# Substitutions in a nanobody designed against a bacterial muconolactone isomerase domain-containing protein

The starting design was a 125-residue nanobody (VHH), modelled against helices, loops and a strand of a bacterial muconolactone isomerase domain-containing protein. All structures and binding outcomes here were computed, and none was measured.

Target sequence: MQRETHAQSANPPTPTTKILAIGTLNPGVDPAAARAILPIEVRETVKLYLDGKIDQWYSLQGRPGVAFILNVTDAAAAHAMLEKLPLGQAHLMSFELTPLAPLNPLR

Starting design: EVQLLESGGGEVQPGGSLRLSCAASGFTFSESSMSWYRQAPGKQREWVSTILTNGIGFYAESVKGRFTISRDNAKNTLYLQMSSLRAEDTAVYYCAKFETIYNSTTYRYRVRAYWGQGTLVTVKP

Predicted starting complex, target first:
């Protein structure tokens, strides 16, 4: 007697546990605008880190930009959060988001 | 439809003052940062100033201390108060708004810029 259910036949996909966000200046941005806004941007980014939204933060090596590992796991929510930062509000910086899960054999 | 209409340009002597206005419609003005750009003859358009939704203003080094950006959210109007004008301030001044369109399925961004028609400021030599 064979009985199968959806839960028996496959593991569900691993849920997103972090989001990688790579932030770079938008094309054609006047760098003077970005430089003028950056000090406030740094302050607001520190607030996100202290609030537990940003887990890790880095500068990109060899090119302008930042990398964040976010504790926010919903990509739309992560985008909205980052767009509230001063450079996001001014549309000078955009983030590419990549949802992450633990490595497959480690589950 | 986003519409931006600048006014207040004109001819002025060195050291003079002008106040530019930008009437905005077609979006929630209070939730958008706003910027001024300018383009002198034969030059690329350059950033002048940006005001965030909380009212904090930022300025290009060449205008800092002489220009003041402000907004009136009740009137959907952006302002640029210009003082101590110099010949190098002669340009067409543009009001600008940008938006980022994010696709949460493809993780792609598009940045759309909206510009007014511009208002000419001429500072006589």
């Amino acid at each position: 007697m064979q009985r199968e259910t959806h839960a028996q036949s496959a593991n569900p996909p691993t849920p997103t546990t972090k989001i990688l966000a790579i932030g770079t200046l938008n094309p054609g941005v006047d760098p003077a605008a970005a430089r003028a806004i950056l000090p406030i941007e740094v302050r607001e980014t520190v607030k996100l880190y202290l609030d537990g939204k940003i887990d890790q933060w880095y500068s990109l090596q060899g090119r302008p930009g930042v990398a964040f590992i976010l504790n926010v796991t919903d990509a739309a929510a992560a985008h909205a959060m980052l767009e509230k930062l001063p450079l996001g509000q001014a549309h000078l910086m955009s983030f590419e988001l990549t949802p992450l899960a633990p490595l497959n054999p480690l589950r | 439809e986003v519409q931006l209409l600048e006014s207040g340009g004109g001819e002025v002597q060195p050291g003079g003052s002008l106040r530019l206005s930008c009437a905005a419609s077609g979006f929630t003005f209070s939730e958008s940062s706003m910027s001024w750009y300018r383009q002198a003859p034969g030059k690329q358009r350059e950033w002048v100033s940006t005001i965030l939704t909380n009212g904090i203003g930022f300025y290009a080094e060449s205008v800092k201390g002489r220009f003041t950006i402000s907004r009136d959210n009740a009137k959907n109007t952006l302002y640029l108060q210009m003082s101590s004008l110099r010949a190098e301030d002669t340009a067409v001044y543009y009001c600008a708004k940008f938006e980022t369109i994010y696709n949460s399925t493809t993780y792609r961004y598009r940045v759309r810029a909206y510009w007014g028609q511009g208002t000419l400021v001429t500072v006589k030599p």

Numbering is sequential along each chain and follows no antibody scheme. The binder's framework residue W47 lay against target D30, A32, A33 and A36. CDR1 and CDR2 together met target I37, I40, P86 and Q89, while CDR3 covered H91, the helix bearing H79 and E83, and the strand around F95.

## Round 1: L52F

Binder L52, in CDR2, rested against target P86. Its substitution by phenylalanine left predicted binding about the same, and the starting design remained the running best. The larger ring also reached target I37 and Q89, without evident benefit in this background.

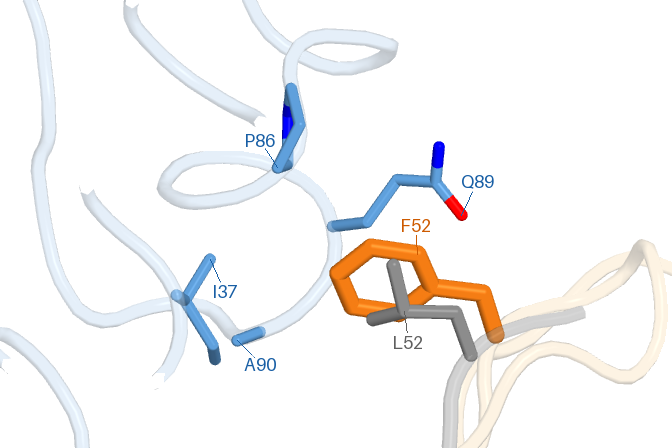
L52F, with the old side chain in gray, the new one in orange, and target I37, P86, Q89 and A90 in blue. These views use one predicted model apiece and draw its polar contacts as dashes; the text follows the consensus of the predictions, so the two can differ.

## Round 2: L52N

The same leucine beside target P86 became asparagine. This change sharply decreased predicted affinity and was discarded. No reliable bound pose emerged. A polar amide is probably a poor partner for the hydrocarbon ring of proline.

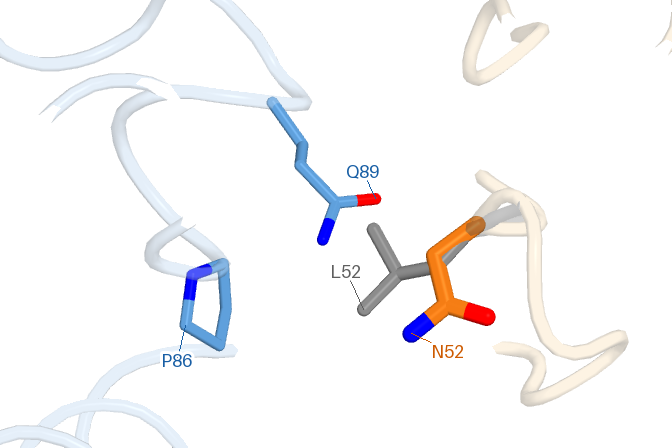
L52N laid onto the earlier design's pose, with target P86 and Q89.

## Round 3: Y102Q

Glutamine replaced Y102 of CDR3, which lay against target H79. The variant was predicted to engage the target about as strongly as the running best and was not kept. Q102 made no lasting contact and binder T100 lost its packing with target E83, but binder R108 gained contact with target E96, possibly compensating.

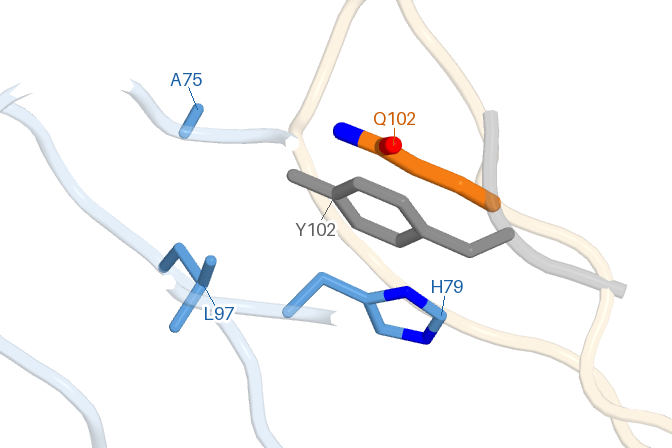
Y102Q, with target A75, H79 and L97.

## Round 4: S33L

S33, in CDR1, hydrogen-bonded to the backbone of target Q89. The computed effect of leucine here was strongly unfavorable for binding, so serine stayed. The variant could not be placed with confidence. Leucine may be too bulky for a position so near the target's main chain.

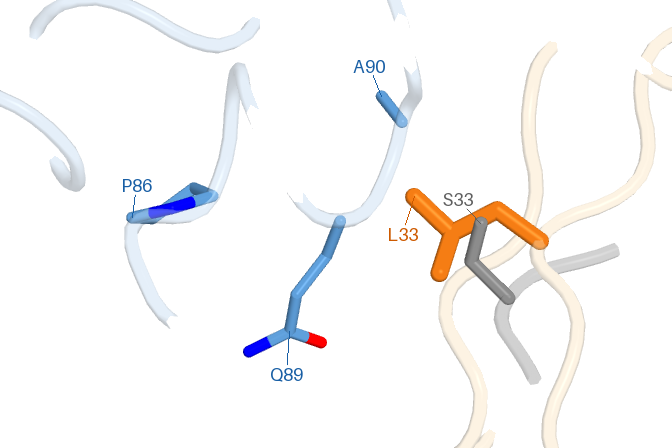
S33L, with target P86, Q89 and A90.

## Round 5: T100K

T100, in CDR3, touched target E83 and hydrogen-bonded to H91. Carrying T100K, the binder was predicted to bind worse than the running best, and threonine was retained. Its pose was uncertain, so no salt bridge to E83 could be assumed. Partly burying a charge may have cost more than it returned.

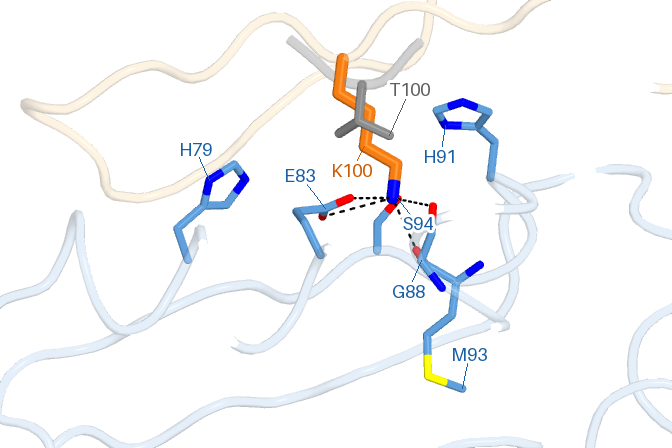
T100K, with target residues including H79, E83 and H91.

## Round 6: F58N

F58, in CDR2, covered target I37 and I40. Substitution by asparagine severely impaired predicted binding and was dropped. The model settled on no convincing arrangement, plausibly because a short polar side chain cannot shield these isoleucines from water.

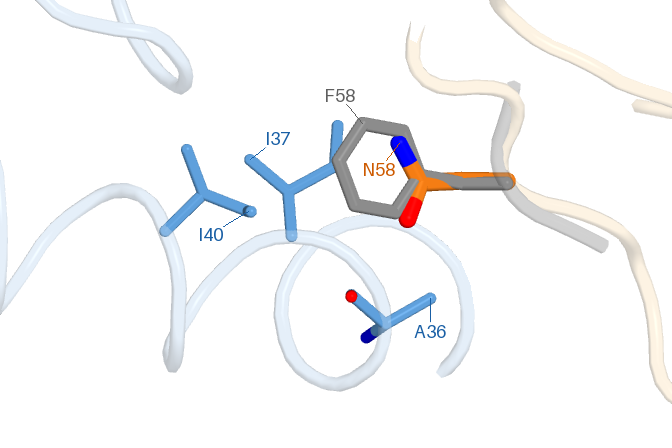
F58N, with target A36, I37 and I40.

## Round 7: S33D

Aspartate replaced the CDR1 serine that bonded to the backbone of target Q89. The change greatly decreased the binder's predicted affinity and was set aside. No dependable pose was found. Aspartate is larger than serine, and its charge would probably sit badly near backbone carbonyl oxygens.

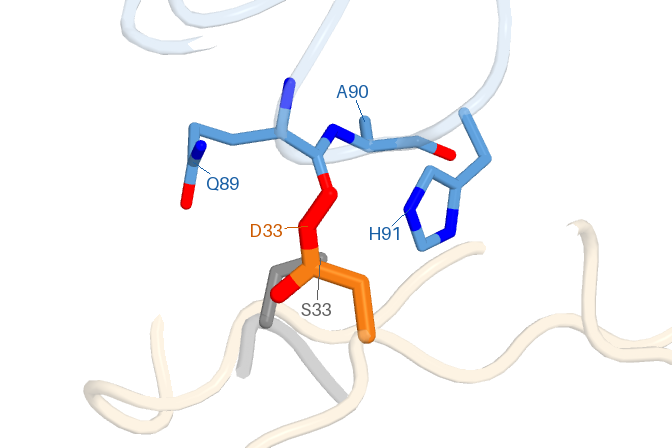
S33D, with target Q89, A90 and H91.

## Round 8: S33G

Glycine removed the same serine's side chain, the partner of target Q89. This variant was expected to engage the target about as strongly as the running best, which stood. G33 only grazed Q89, and binder F98 lost its backbone hydrogen bond to target H91. Alongside the leucine and aspartate results, this suggested that small size mattered more here than the hydroxyl.

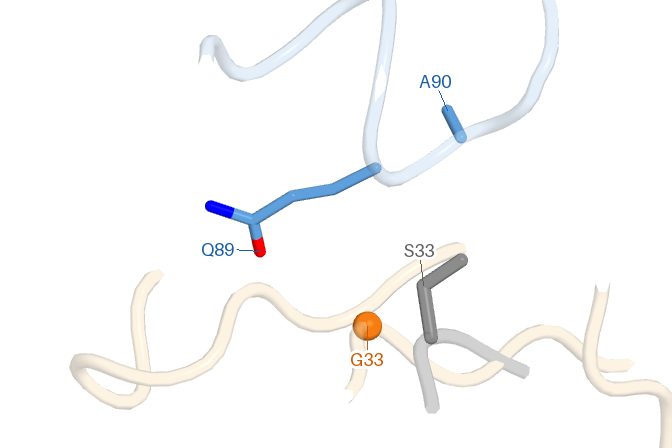
S33G, with target Q89 and A90.

## Round 9: T100Y

Tyrosine replaced the CDR3 threonine contacting target E83 and H91. The predicted effect on binding was roughly neutral, and the substitution was not adopted. Y100 lay against target E83, G88, H91 and S94 and hydrogen-bonded to the backbones of G88 and M93. The site apparently had room for a large uncharged residue, though the contacts do not explain why no gain followed.

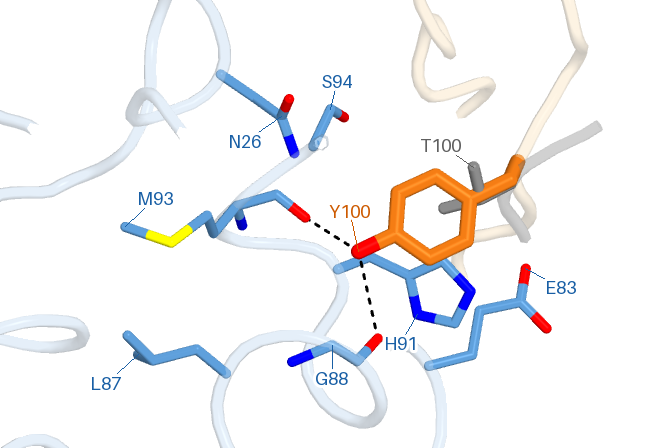
T100Y, with target residues including E83, G88, H91, M93 and S94.

## Round 10: Y109S

Y109, in CDR3, packed against target H79, S94 and F95 and hydrogen-bonded to the F95 backbone. With Y109S, the binder was predicted to bind far better, and it became the running best. S109 only brushed those residues, while neighboring binder R108 gained contact with target E96. Removing the ring may have let CDR3 settle against the strand. The R108 contact alone seems an insufficient explanation, since it also appeared with Y102Q.

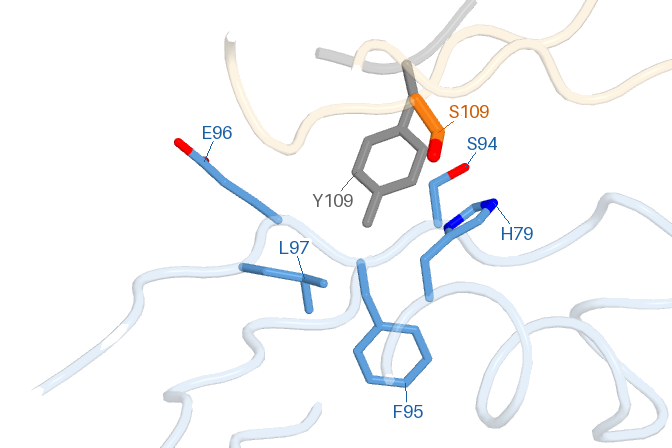
Y109S, with target H79, S94, F95, E96 and L97.

## Round 11: S109E

The newly adopted S109, in slight contact with target H79, S94 and F95, became glutamate. This impaired predicted binding, and serine was kept. E109 packed and hydrogen-bonded with H79 and F95, and binder Y102 reached target A76. However, the carboxylate sat close to target E83, so repulsion, perhaps with renewed crowding, likely outweighed those additions.

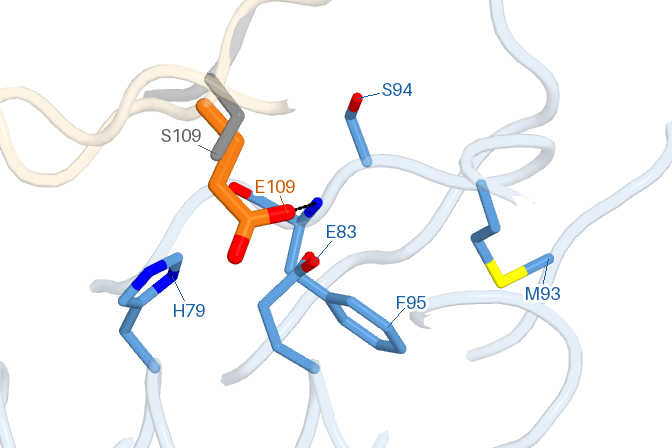
S109E, with target H79, E83, M93, S94 and F95.

## Round 12: F98L

F98, in CDR3, leaned on target H91 and formed a backbone hydrogen bond with it. The change to leucine decreased predicted affinity and was not carried forward. L98 preserved both interactions, and binder T53, T100 and Y102 added contacts with target Q89, E83 and L97, respectively. The contacts do not account for the decline, although an aromatic ring may suit histidine better.

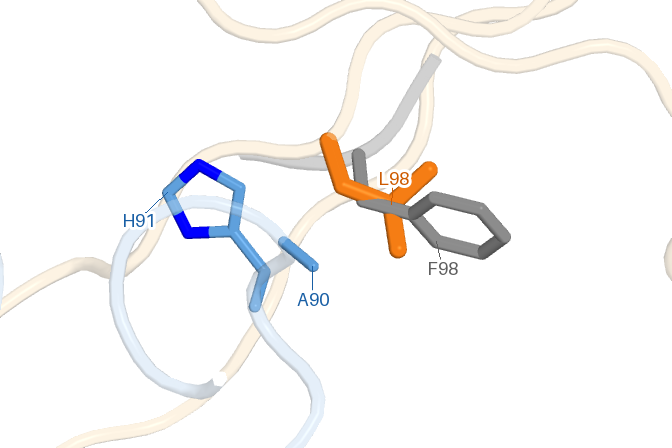
F98L, with target A90 and H91.

## Round 13: L52V

In the running best, L52 touched target P86 and A90. The valine variant was predicted to engage the target far less strongly and was rejected. V52 met only target Q89. Binder T100 gained a hydrogen bond to target E83 but lost a backbone one to H91, and binder V111 left target N26. Valine was probably too short to fill the space beside P86.

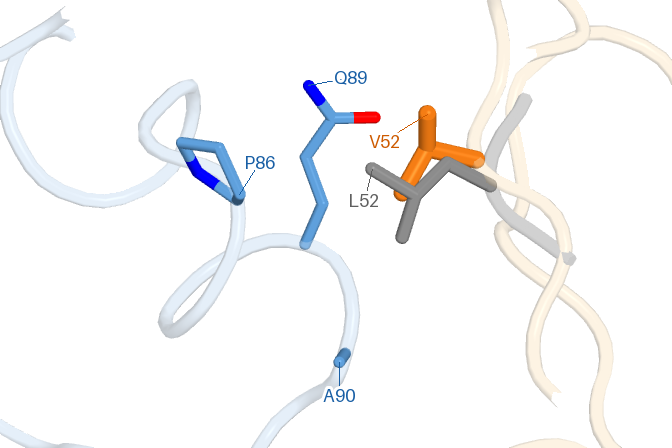
L52V, with target P86, Q89 and A90.

## Round 14: L52F

Phenylalanine again replaced L52, now with Y109S present and the leucine contacting target P86 and A90. The computed effect was favorable for binding, and the variant became the running best. F52 kept both contacts and added target I37 and Q89, presumably filling the space between the helices more fully. The same substitution had been neutral in round 1, so its value appeared to depend on residue 109.

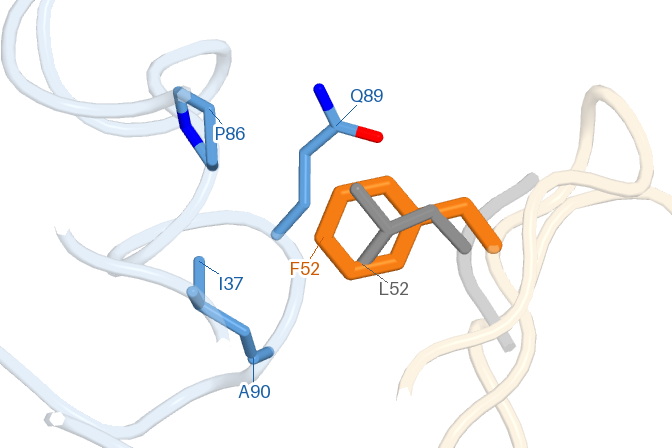
L52F, with target I37, P86, Q89 and A90.

## Round 15: Y59I

Y59, in CDR2, made only glancing contact with target A36. Carrying Y59I, the binder was predicted to bind much like the running best, which was retained. I59 was similarly peripheral, suggesting that this side chain contributed little to the interface.

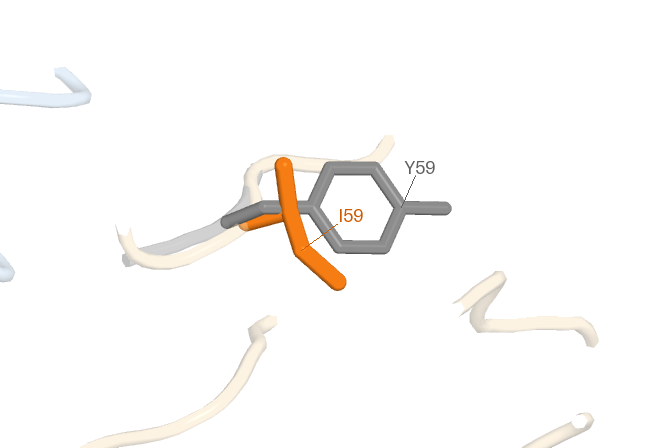
Y59I, with no target residue near enough to be drawn.

## Round 16: F58I

Isoleucine replaced binder F58, which lay across target A36, I37 and I40. The substitution greatly impaired predicted binding, and phenylalanine stayed. No trustworthy pose was obtained. Taken with F58N, this suggested that the patch needed the reach and broad face of a ring as well as hydrophobicity.

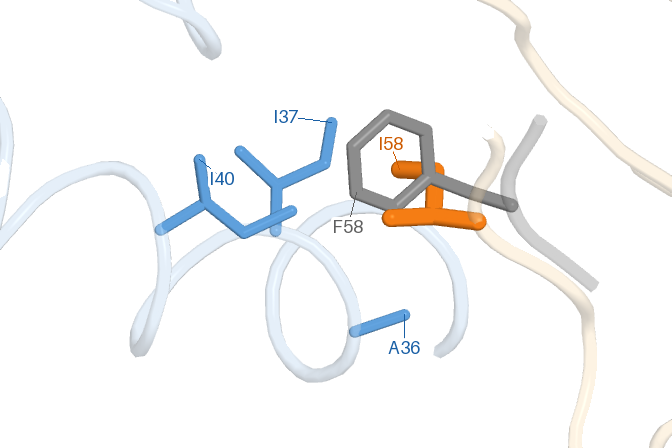
F58I, with target A36, I37 and I40.

## L52F+Y109S and the preferences of the target

The best design overall carried L52F+Y109S. It was predicted to bind far better than the starting design, with a confidently modelled interface.

Final design: EVQLLESGGGEVQPGGSLRLSCAASGFTFSESSMSWYRQAPGKQREWVSTIFTNGIGFYAESVKGRFTISRDNAKNTLYLQMSSLRAEDTAVYYCAKFETIYNSTTYRSRVRAYWGQGTLVTVKP

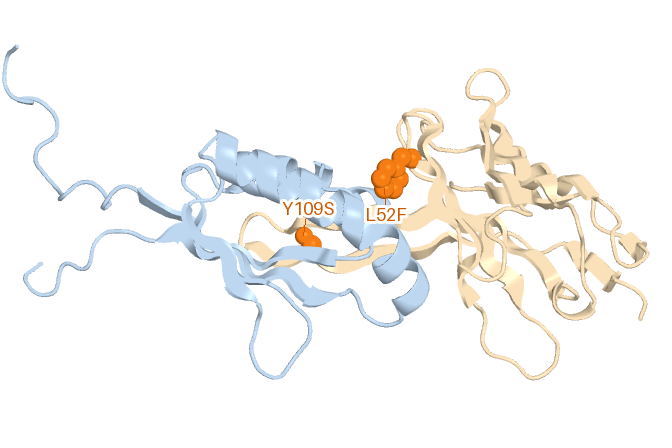
The whole final complex, with the target in pale blue, the binder in pale orange, and the substituted side chains F52 and S109 as orange spheres.

The predictions favored aromatic side chains at three binder positions: F52 against target I37, P86, Q89 and A90, F58 over A36, I37 and I40, and F98 beside H91. They favored small, uncharged residues at binder positions 33 and 109, and accepted threonine or tyrosine at 100. Positions 59 and 102 each tolerated the one substitution tried.

The final interface also included binder W47 on the target surface from D30 to A36, Y107 on target A75, L97 and P99, R108 in a salt bridge with target E96, and V111 on target N26. These positions were never varied, so their side-chain requirements remain untested.

The predictions disfavored shorter or polar residues at binder position 52, loss of the ring at 58 or 98, bulk or negative charge at 33 and 109, and lysine at 100. Side chains that suited their surroundings in size and charge appeared to matter more than additional contacts.